Designing a nanobody against a GAF domain-containing protein

The target is a GAF domain-containing protein from Zwartia, and the sequence used here may be just one domain of it. The site is a helical surface formed by two stretches of the chain, one near each end, that mix hydrophobic, polar and charged side chains. The binder is a nanobody of 119 residues. Every structure and binding outcome described here is a computational prediction, and none comes from an experiment.

Target sequence: MKDALNKKVQQLCHGVDEIAMALLERELLTINLFHPEQMELERLFSSNPQAYPTGGRKQKRGTAWGQHVLIDQKVFVGEGIDAIRQSFDDHETITRLGLQSIINIPITSDTHCLGTLNILMKHPKIRTEHIDTARQLGTLLRTGLLDLHCNTPK

Starting nanobody sequence: EVQLQESGGGLVQAGGSLRLSCAASGRTSSIIIMGWFRQAPGKEREFVAEIFVYGGTTYYADSVKGRFTISRDNAKNTVYLQMNSLKPEDTAVYYCAALLLSPDLPRYWGQGTQVTVSS

In silico complex, binder last:
Amino acid sequence: MKDALNKKVQQLCHGVDEIAMALLERELLTINLFHPEQMELERLFSSNPQAYPTGGRKQKRGTAWGQHVLIDQKVFVGEGIDAIRQSFDDHETITRLGLQSIINIPITSDTHCLGTLNILMKHPKIRTEHIDTARQLGTLLRTGLLDLHCNTPK
Amino acid sequence: EVQLQESGGGLVQAGGSLRLSCAASGRTSSIIIMGWFRQAPGKEREFVAEIFVYGGTTYYADSVKGRFTISRDNAKNTVYLQMNSLKPEDTAVYYCAALLLSPDLPRYWGQGTQVTVSS
Repeated sequence: MKDALNKKVQQLCHGVDEIAMALLERELLTINLFHPEQMELERLFSSNPQAYPTGGRKQKRGTAWGQHVLIDQKVFVGEGIDAIRQSFDDHETITRLGLQSIINIPITSDTHCLGTLNILMKHPKIRTEHIDTARQLGTLLRTGLLDLHCNTPK
Repeated sequence: EVQLQESGGGLVQAGGSLRLSCAASGRTSSIIIMGWFRQAPGKEREFVAEIFVYGGTTYYADSVKGRFTISRDNAKNTVYLQMNSLKPEDTAVYYCAALLLSPDLPRYWGQGTQVTVSS
């Protein structure tokens, strides 16, 4: 049961990535699960596992980005490398991949953040339709992340 | 708005095969997932299979995995359901569905096609 649910969630993530590649020209896409008691993110999916492998935990307590996206549950849109580095700390990888812009979508249910959808592109300008598409992909992911949260042992 | 037209249903003996087709028309550029659901008499509509339009990722209900294959012809906005090793419990009205990437993520349904598997 848990393995089948996780497999369905992974296939959903892969399908979302395919849409983002086609419609947003994503260079990198990650999907994170949020652990609110620890204020940590766990990478559930990566379009580039060699550069950004799944698993592990990243502490976001005390960061402005964490407050904005995880606690205040607001979209973050960034143009340029400095904006990307507010949530990604690997300068060499960011430069090597040619990343120039980012959209971070909090995936929420009611008043709780379940995780984040993170879309990074080589082009520096983010238009409103890019943000709208990303939000809709976040909504598509919500049910999968909600099921995973509900079926995770406490 | 999107219109979905199913075809290929019919009567088949147990162990046999059928291929369903679903052609989409209208504002098809917003479709991101197409798939199949089925409804047997007295039961709720249940998921069968789906395919992501971009890249072709698929998912199947456990009850049909290994026997049914969903595929898509991108040029014709058409999805297919190849149903092999059919069983009497596969008897149902099969509905095509399409999910659109737009506000509220609306899902559209076809009218359905009857599949009857005799023992």

Residues are numbered sequentially along each chain, without an antibody numbering scheme. At the start, the binder's CDR2 loop lies along the target's early stretch, from Lys8 to Leu23, and Ile32 of CDR1 rests on the target's Ile19. Leu101 and Leu105 of CDR3 meet the later stretch at the target's Gln136, Thr139 and Leu140. Each round makes substitutions in the best design so far and is compared with it.

Round 1 makes Y59H in CDR2 and S102F in CDR3, and predicted binding is improved. Where the binder's Ser102 only grazed the target's Gln136, Phe102 lies against Asp132, Thr133 and Gln136. His59 keeps the old tyrosine's contact with the target's Lys8 but gives up Gln11. Elsewhere, the binder's Ile33 gains the target's Leu140, while Phe52 loses Leu12. The broad phenyl ring is a plausible source of the gain, though the substitutions are not tested separately. Both are carried forward.

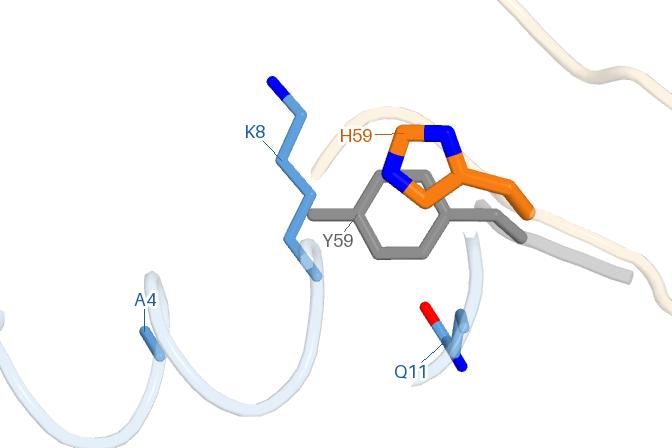
Y59H near the target's Ala4, Lys8 and Gln11, with the old side chain gray, the new one orange and target residues blue. In every panel, a dashed line is a polar contact in that particular model; a bond that most other predictions lack is treated as absent in the text.

Round 2 tries H59D and L105H, and predicted binding is greatly reduced. Asp59 scarcely reaches the target's Lys8 and Gln11, despite a charge that could attract lysine. His105 retains the leucine's contacts with the target's Thr139 and Leu140 and adds hydrogen bonds to Gln136, but the binder's Ile33 loses Leu140. New hydrogen bonds may not repay the cost of stripping water from polar groups. Neither substitution is kept.

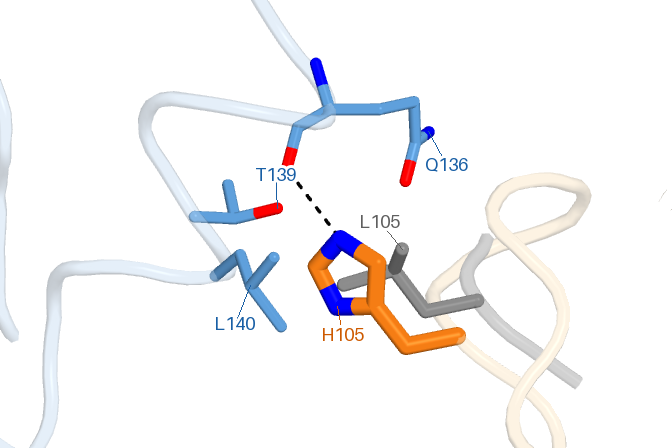
L105H beside the target's Gln136, Thr139 and Leu140.

In round 3, F52D and D104N together leave predicted binding sharply reduced, with no reliable placement of the nanobody. The binder's Phe52 lay on the target's Gly15 and Ile19, whereas Asp104 only brushed Gln136. Putting a charge on that nonpolar patch is the likelier problem, but the pair is rejected together.

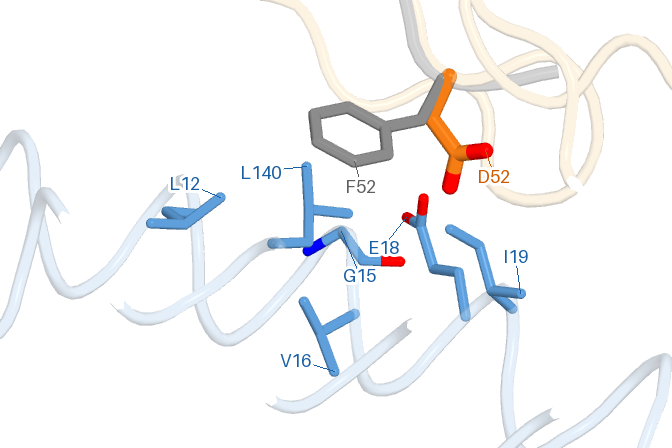
F52D laid onto the earlier pose, with the target's Leu12, Gly15, Ile19 and nearby residues.

Round 4 makes L99E alone in CDR3. Predicted binding is much reduced, and the complex cannot be modelled with confidence. The binder's Leu99 had only a glancing contact with the target's Leu140, too little to explain the loss. Glutamate may be poorly tolerated in these greasy surroundings, or it may disturb the loop. Leucine stays.

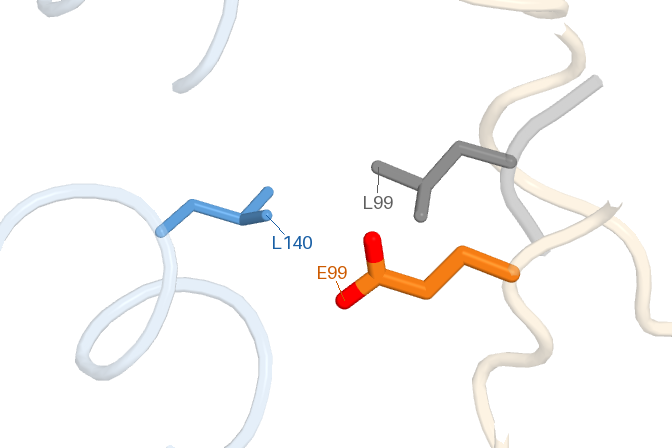
L99E near the target's Leu140.

With L101K and F102Y in round 5, predicted binding is again heavily reduced, and no dependable pose emerges. The binder's Leu101 and Phe102 both sat against the target's Thr133 and Gln136, with the ring also reaching Asp132. Adding a charge and a hydroxyl could make this part of CDR3 harder to bury, though their shares are unknown. Both are dropped.

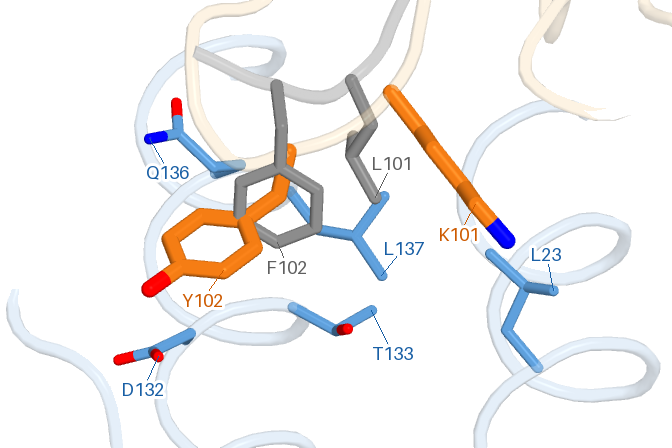
L101K and F102Y laid onto the earlier pose, with the target's Asp132, Thr133, Gln136 and nearby residues.

Round 6 pairs Y54H with H59Y, and predicted binding is improved. The binder's Tyr54 touched the target's Ile19, Ala22 and Leu23; the smaller, more polar His54 meets Glu18 and Ala22. The restored Tyr59 reaches the target's Gln11 as well as Lys8. The binder's Phe52 also regains Leu12, and Thr57 settles against Gln11, suggesting that CDR2 as a whole sits better. Both substitutions enter the best design so far.

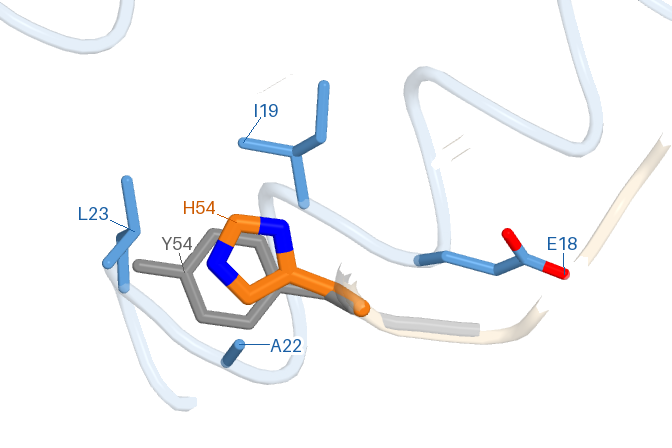
Y54H among the target's Glu18, Ile19, Ala22 and Leu23.

Round 7 introduces T57S and T58Q in CDR2, and the result is reduced predicted binding. Ser57 keeps a side-chain hydrogen bond to the target's Glu18, but loses threonine's backbone bond to it and its packing against Gln11. Gln58 lacks the backbone bond that Thr58 made to Gln11. Although the binder's His54 gains Leu23, Phe52 loses Leu12, Gly55 its bond to Glu18, and Tyr59 its contact with Lys8. The loop seems to loosen, and both threonines stay.

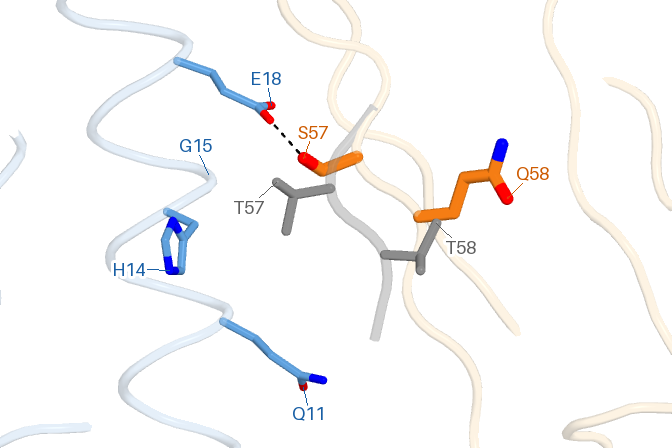
T57S and T58Q beside the target's Gln11, His14, Gly15 and Glu18.

R107E in CDR3 is the only substitution in round 8, and predicted binding is greatly reduced. The variant has no trustworthy pose, yet the binder's Arg107 made no lasting contact with the target, so the contacts do not explain the result. Arginine is retained.

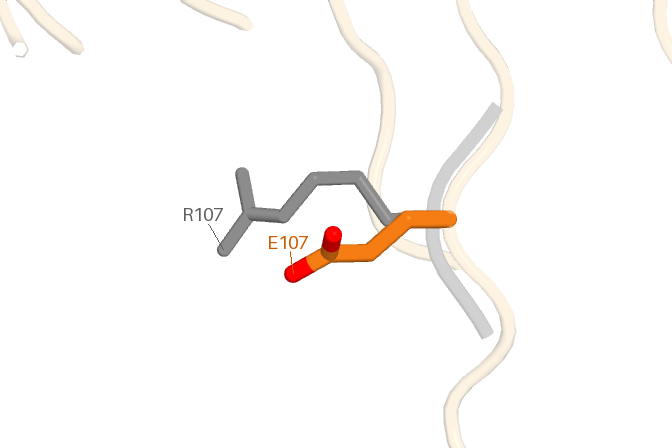
R107E laid onto the earlier pose, with no target residue close enough to draw.

Round 9 combines F102G with R107E. Predicted binding is reduced. Gly102 makes a backbone hydrogen bond to the target's Gln136, but the ring's packing over Asp132, Thr133 and Gln136 is gone. The binder's Leu101 loses Thr133, Thr57 gains His14, and Glu107 stays clear of the target. Curiously, the pair does less harm than R107E alone, so the loss cannot simply be assigned to the missing ring. Neither is adopted.

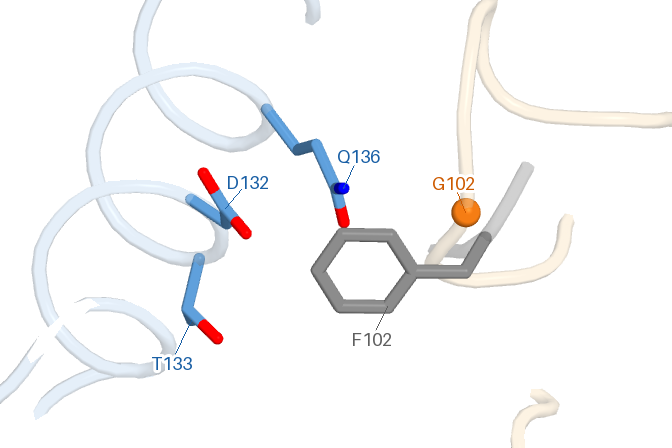
F102G beside the target's Asp132, Thr133 and Gln136.

Y59G and L105A follow in round 10, where predicted binding is severely reduced and no convincing pose is found. The binder's Tyr59 covered the target's Lys8 and Gln11, and Leu105 covered Thr139 and Leu140. Cutting both down probably removes support from both stretches of the site at once. The larger side chains remain.

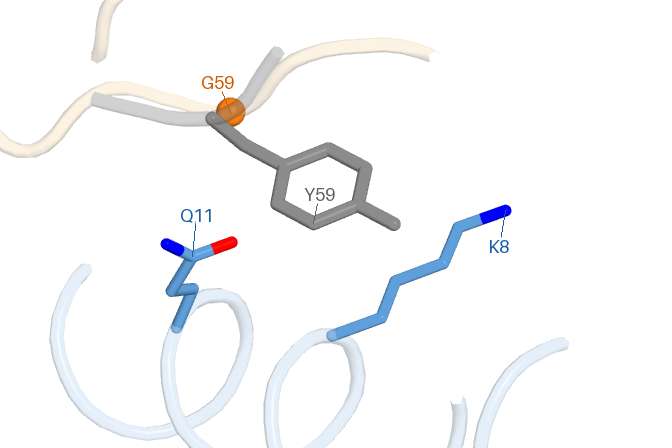
Y59G near the target's Lys8 and Gln11.

Round 11 makes F52Y and D104E, and predicted binding is reduced. Tyr52 still lies on the target's Gly15 and Ile19 but misses Leu12, while Glu104 skims Gln136 just as aspartate did. The binder's His54 gains Leu23, but Gly55 loses its bond to Glu18, Thr57 its packing on Gln11, and Tyr59 its contact with Lys8. As with aspartate at position 52, added polarity may suit this patch poorly, though neither variant is tested alone. Both substitutions are discarded.

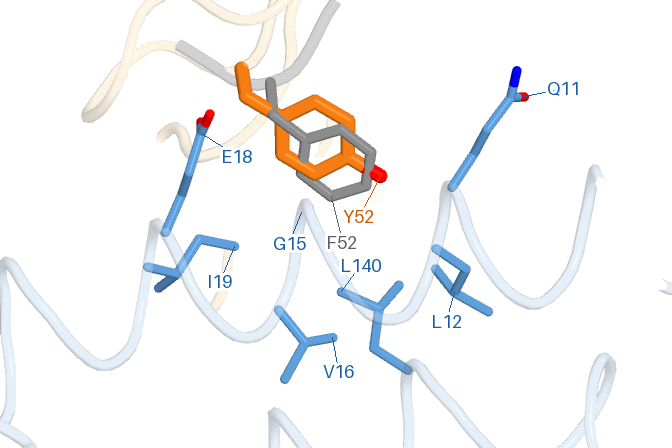
F52Y with the target's Leu12, Gly15, Ile19 and nearby residues.

In round 12, G55H and Y59D leave predicted binding greatly reduced, and the nanobody's position becomes uncertain. The binder's Gly55 bonded to the target's Glu18 through its backbone, and a side chain there might crowd the helix or strain the turn. Aspartate also removes the ring that lay on the target's Lys8 and Gln11. Neither goes forward.

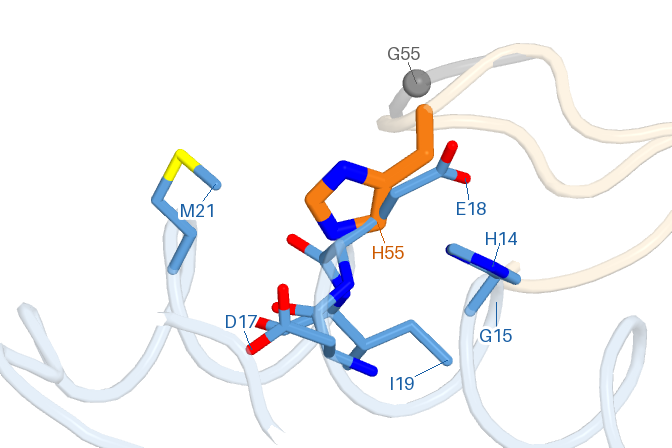
G55H laid onto the earlier pose, with the target's His14, Gly15, Glu18 and nearby residues.

Round 13 tests I32F in CDR1 by itself. Predicted binding is sharply reduced, with no credible pose. The binder's Ile32 rested against the target's Ile19. Both side chains are hydrophobic, so the larger, flatter ring presumably fits the space badly. Isoleucine stays.

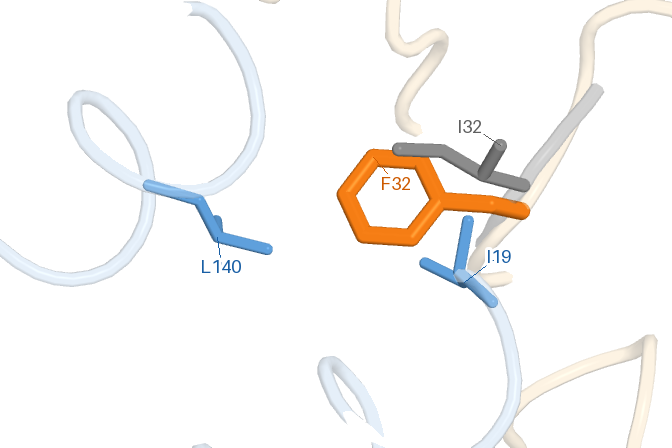
I32F near the target's Ile19 and Leu140.

For G55Y and T57L in round 14, predicted binding is much reduced, and again the pose is unreliable. The binder's Gly55 and Thr57 both hydrogen-bonded to the target's Glu18, and Thr57 also touched Gln11. Leucine has no hydroxyl to offer, and tyrosine, like histidine before it, may be too bulky for position 55. The pair is set aside.

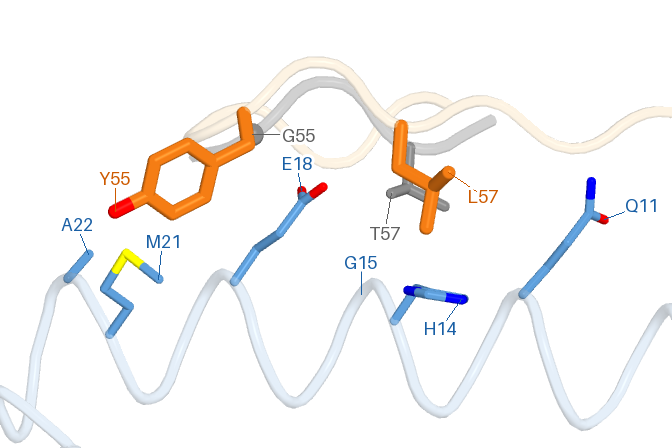
G55Y and T57L with the target's Gln11, His14, Glu18 and nearby residues.

Round 15 makes T58Y alone, and predicted binding is improved. Tyr58 keeps the backbone hydrogen bond that threonine made to the target's Gln11, and the binder's Gly56 gains a backbone bond to Glu18. The ring itself makes no contact with the target, so its benefit may lie in how it positions CDR2. This becomes the best design so far.

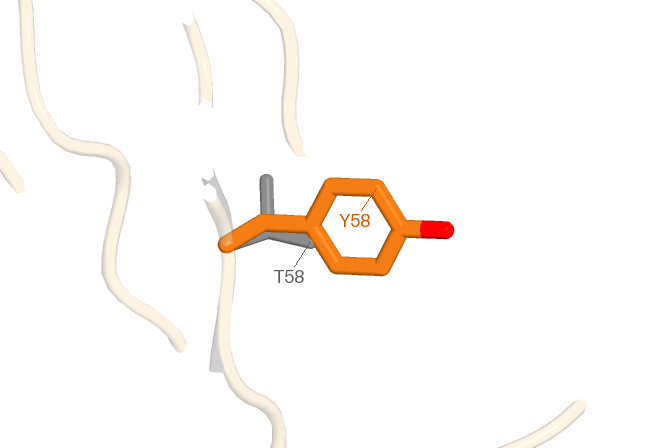
T58Y, with no target residue close enough to draw.

Round 16 tries Y58S and F102V, which leave predicted binding greatly reduced. Ser58 only grazes the target's Gln11, without the backbone bond. Val102 just reaches Gln136, where phenylalanine also spanned Asp132 and Thr133. The binder's Leu101 gains Leu137 but loses its backbone bond to Gln136, and Gly56 loses its bond to Glu18. Both loops appear less well seated, and neither substitution is kept.

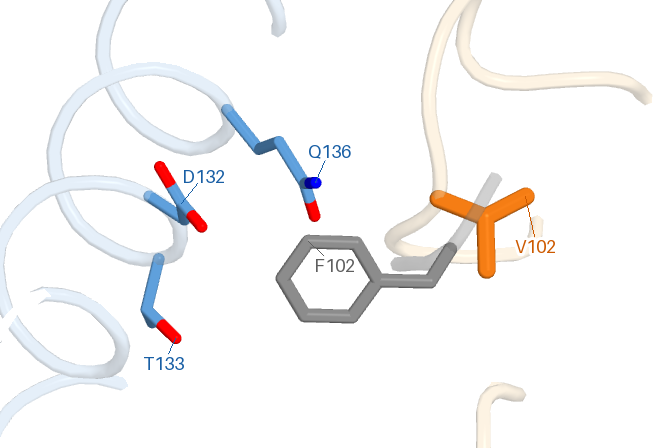
F102V beside the target's Asp132, Thr133 and Gln136.

The overall best is the design from round 15, which differs from the start by Y54H, T58Y and S102F. Its predicted binding is greatly improved over the start, and its interface is modelled with confidence.

Final nanobody sequence: EVQLQESGGGLVQAGGSLRLSCAASGRTSSIIIMGWFRQAPGKEREFVAEIFVHGGTYYYADSVKGRFTISRDNAKNTVYLQMNSLKPEDTAVYYCAALLLFPDLPRYWGQGTQVTVSS

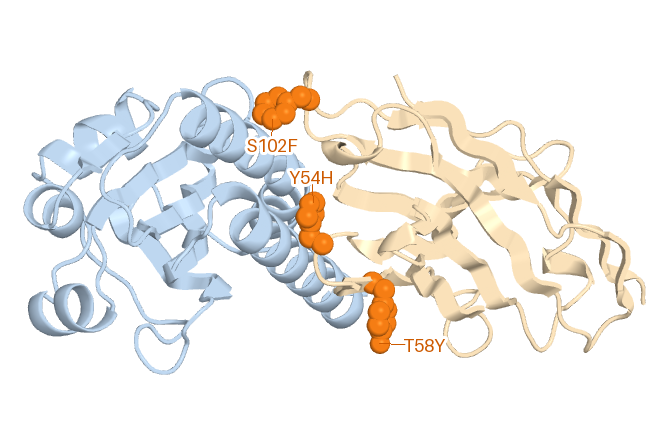
The final complex, with the target pale blue, the binder pale orange and side chains that differ from the start as orange spheres.

On the target's early stretch, the predictions favor nonpolar packing beside a set of hydrogen bonds. The binder's Phe52 covers the target's Leu12, Gly15 and Ile19, and Ile32 also meets Ile19. The target's Glu18 takes bonds from the backbone of Gly55, Gly56 and Thr57 and from the threonine hydroxyl, with His54 packed alongside. Tyrosine is favored at binder position 58, whose backbone holds the target's Gln11, and a ring at 59, lying along Lys8.

On the later stretch, the predictions favor sizeable hydrophobic side chains: the binder's Leu101 and Phe102 around the target's Thr133 and Gln136, and Leu105 on Thr139 and Leu140. The clearest things to avoid, each tested alone, are phenylalanine at binder position 32 and glutamate at 99 or 107. Paired substitutions also argue, less firmly, against bulk at 55, replacing Thr57, polarity at 52, 101 or 105, and small side chains at 59, 102 or 105.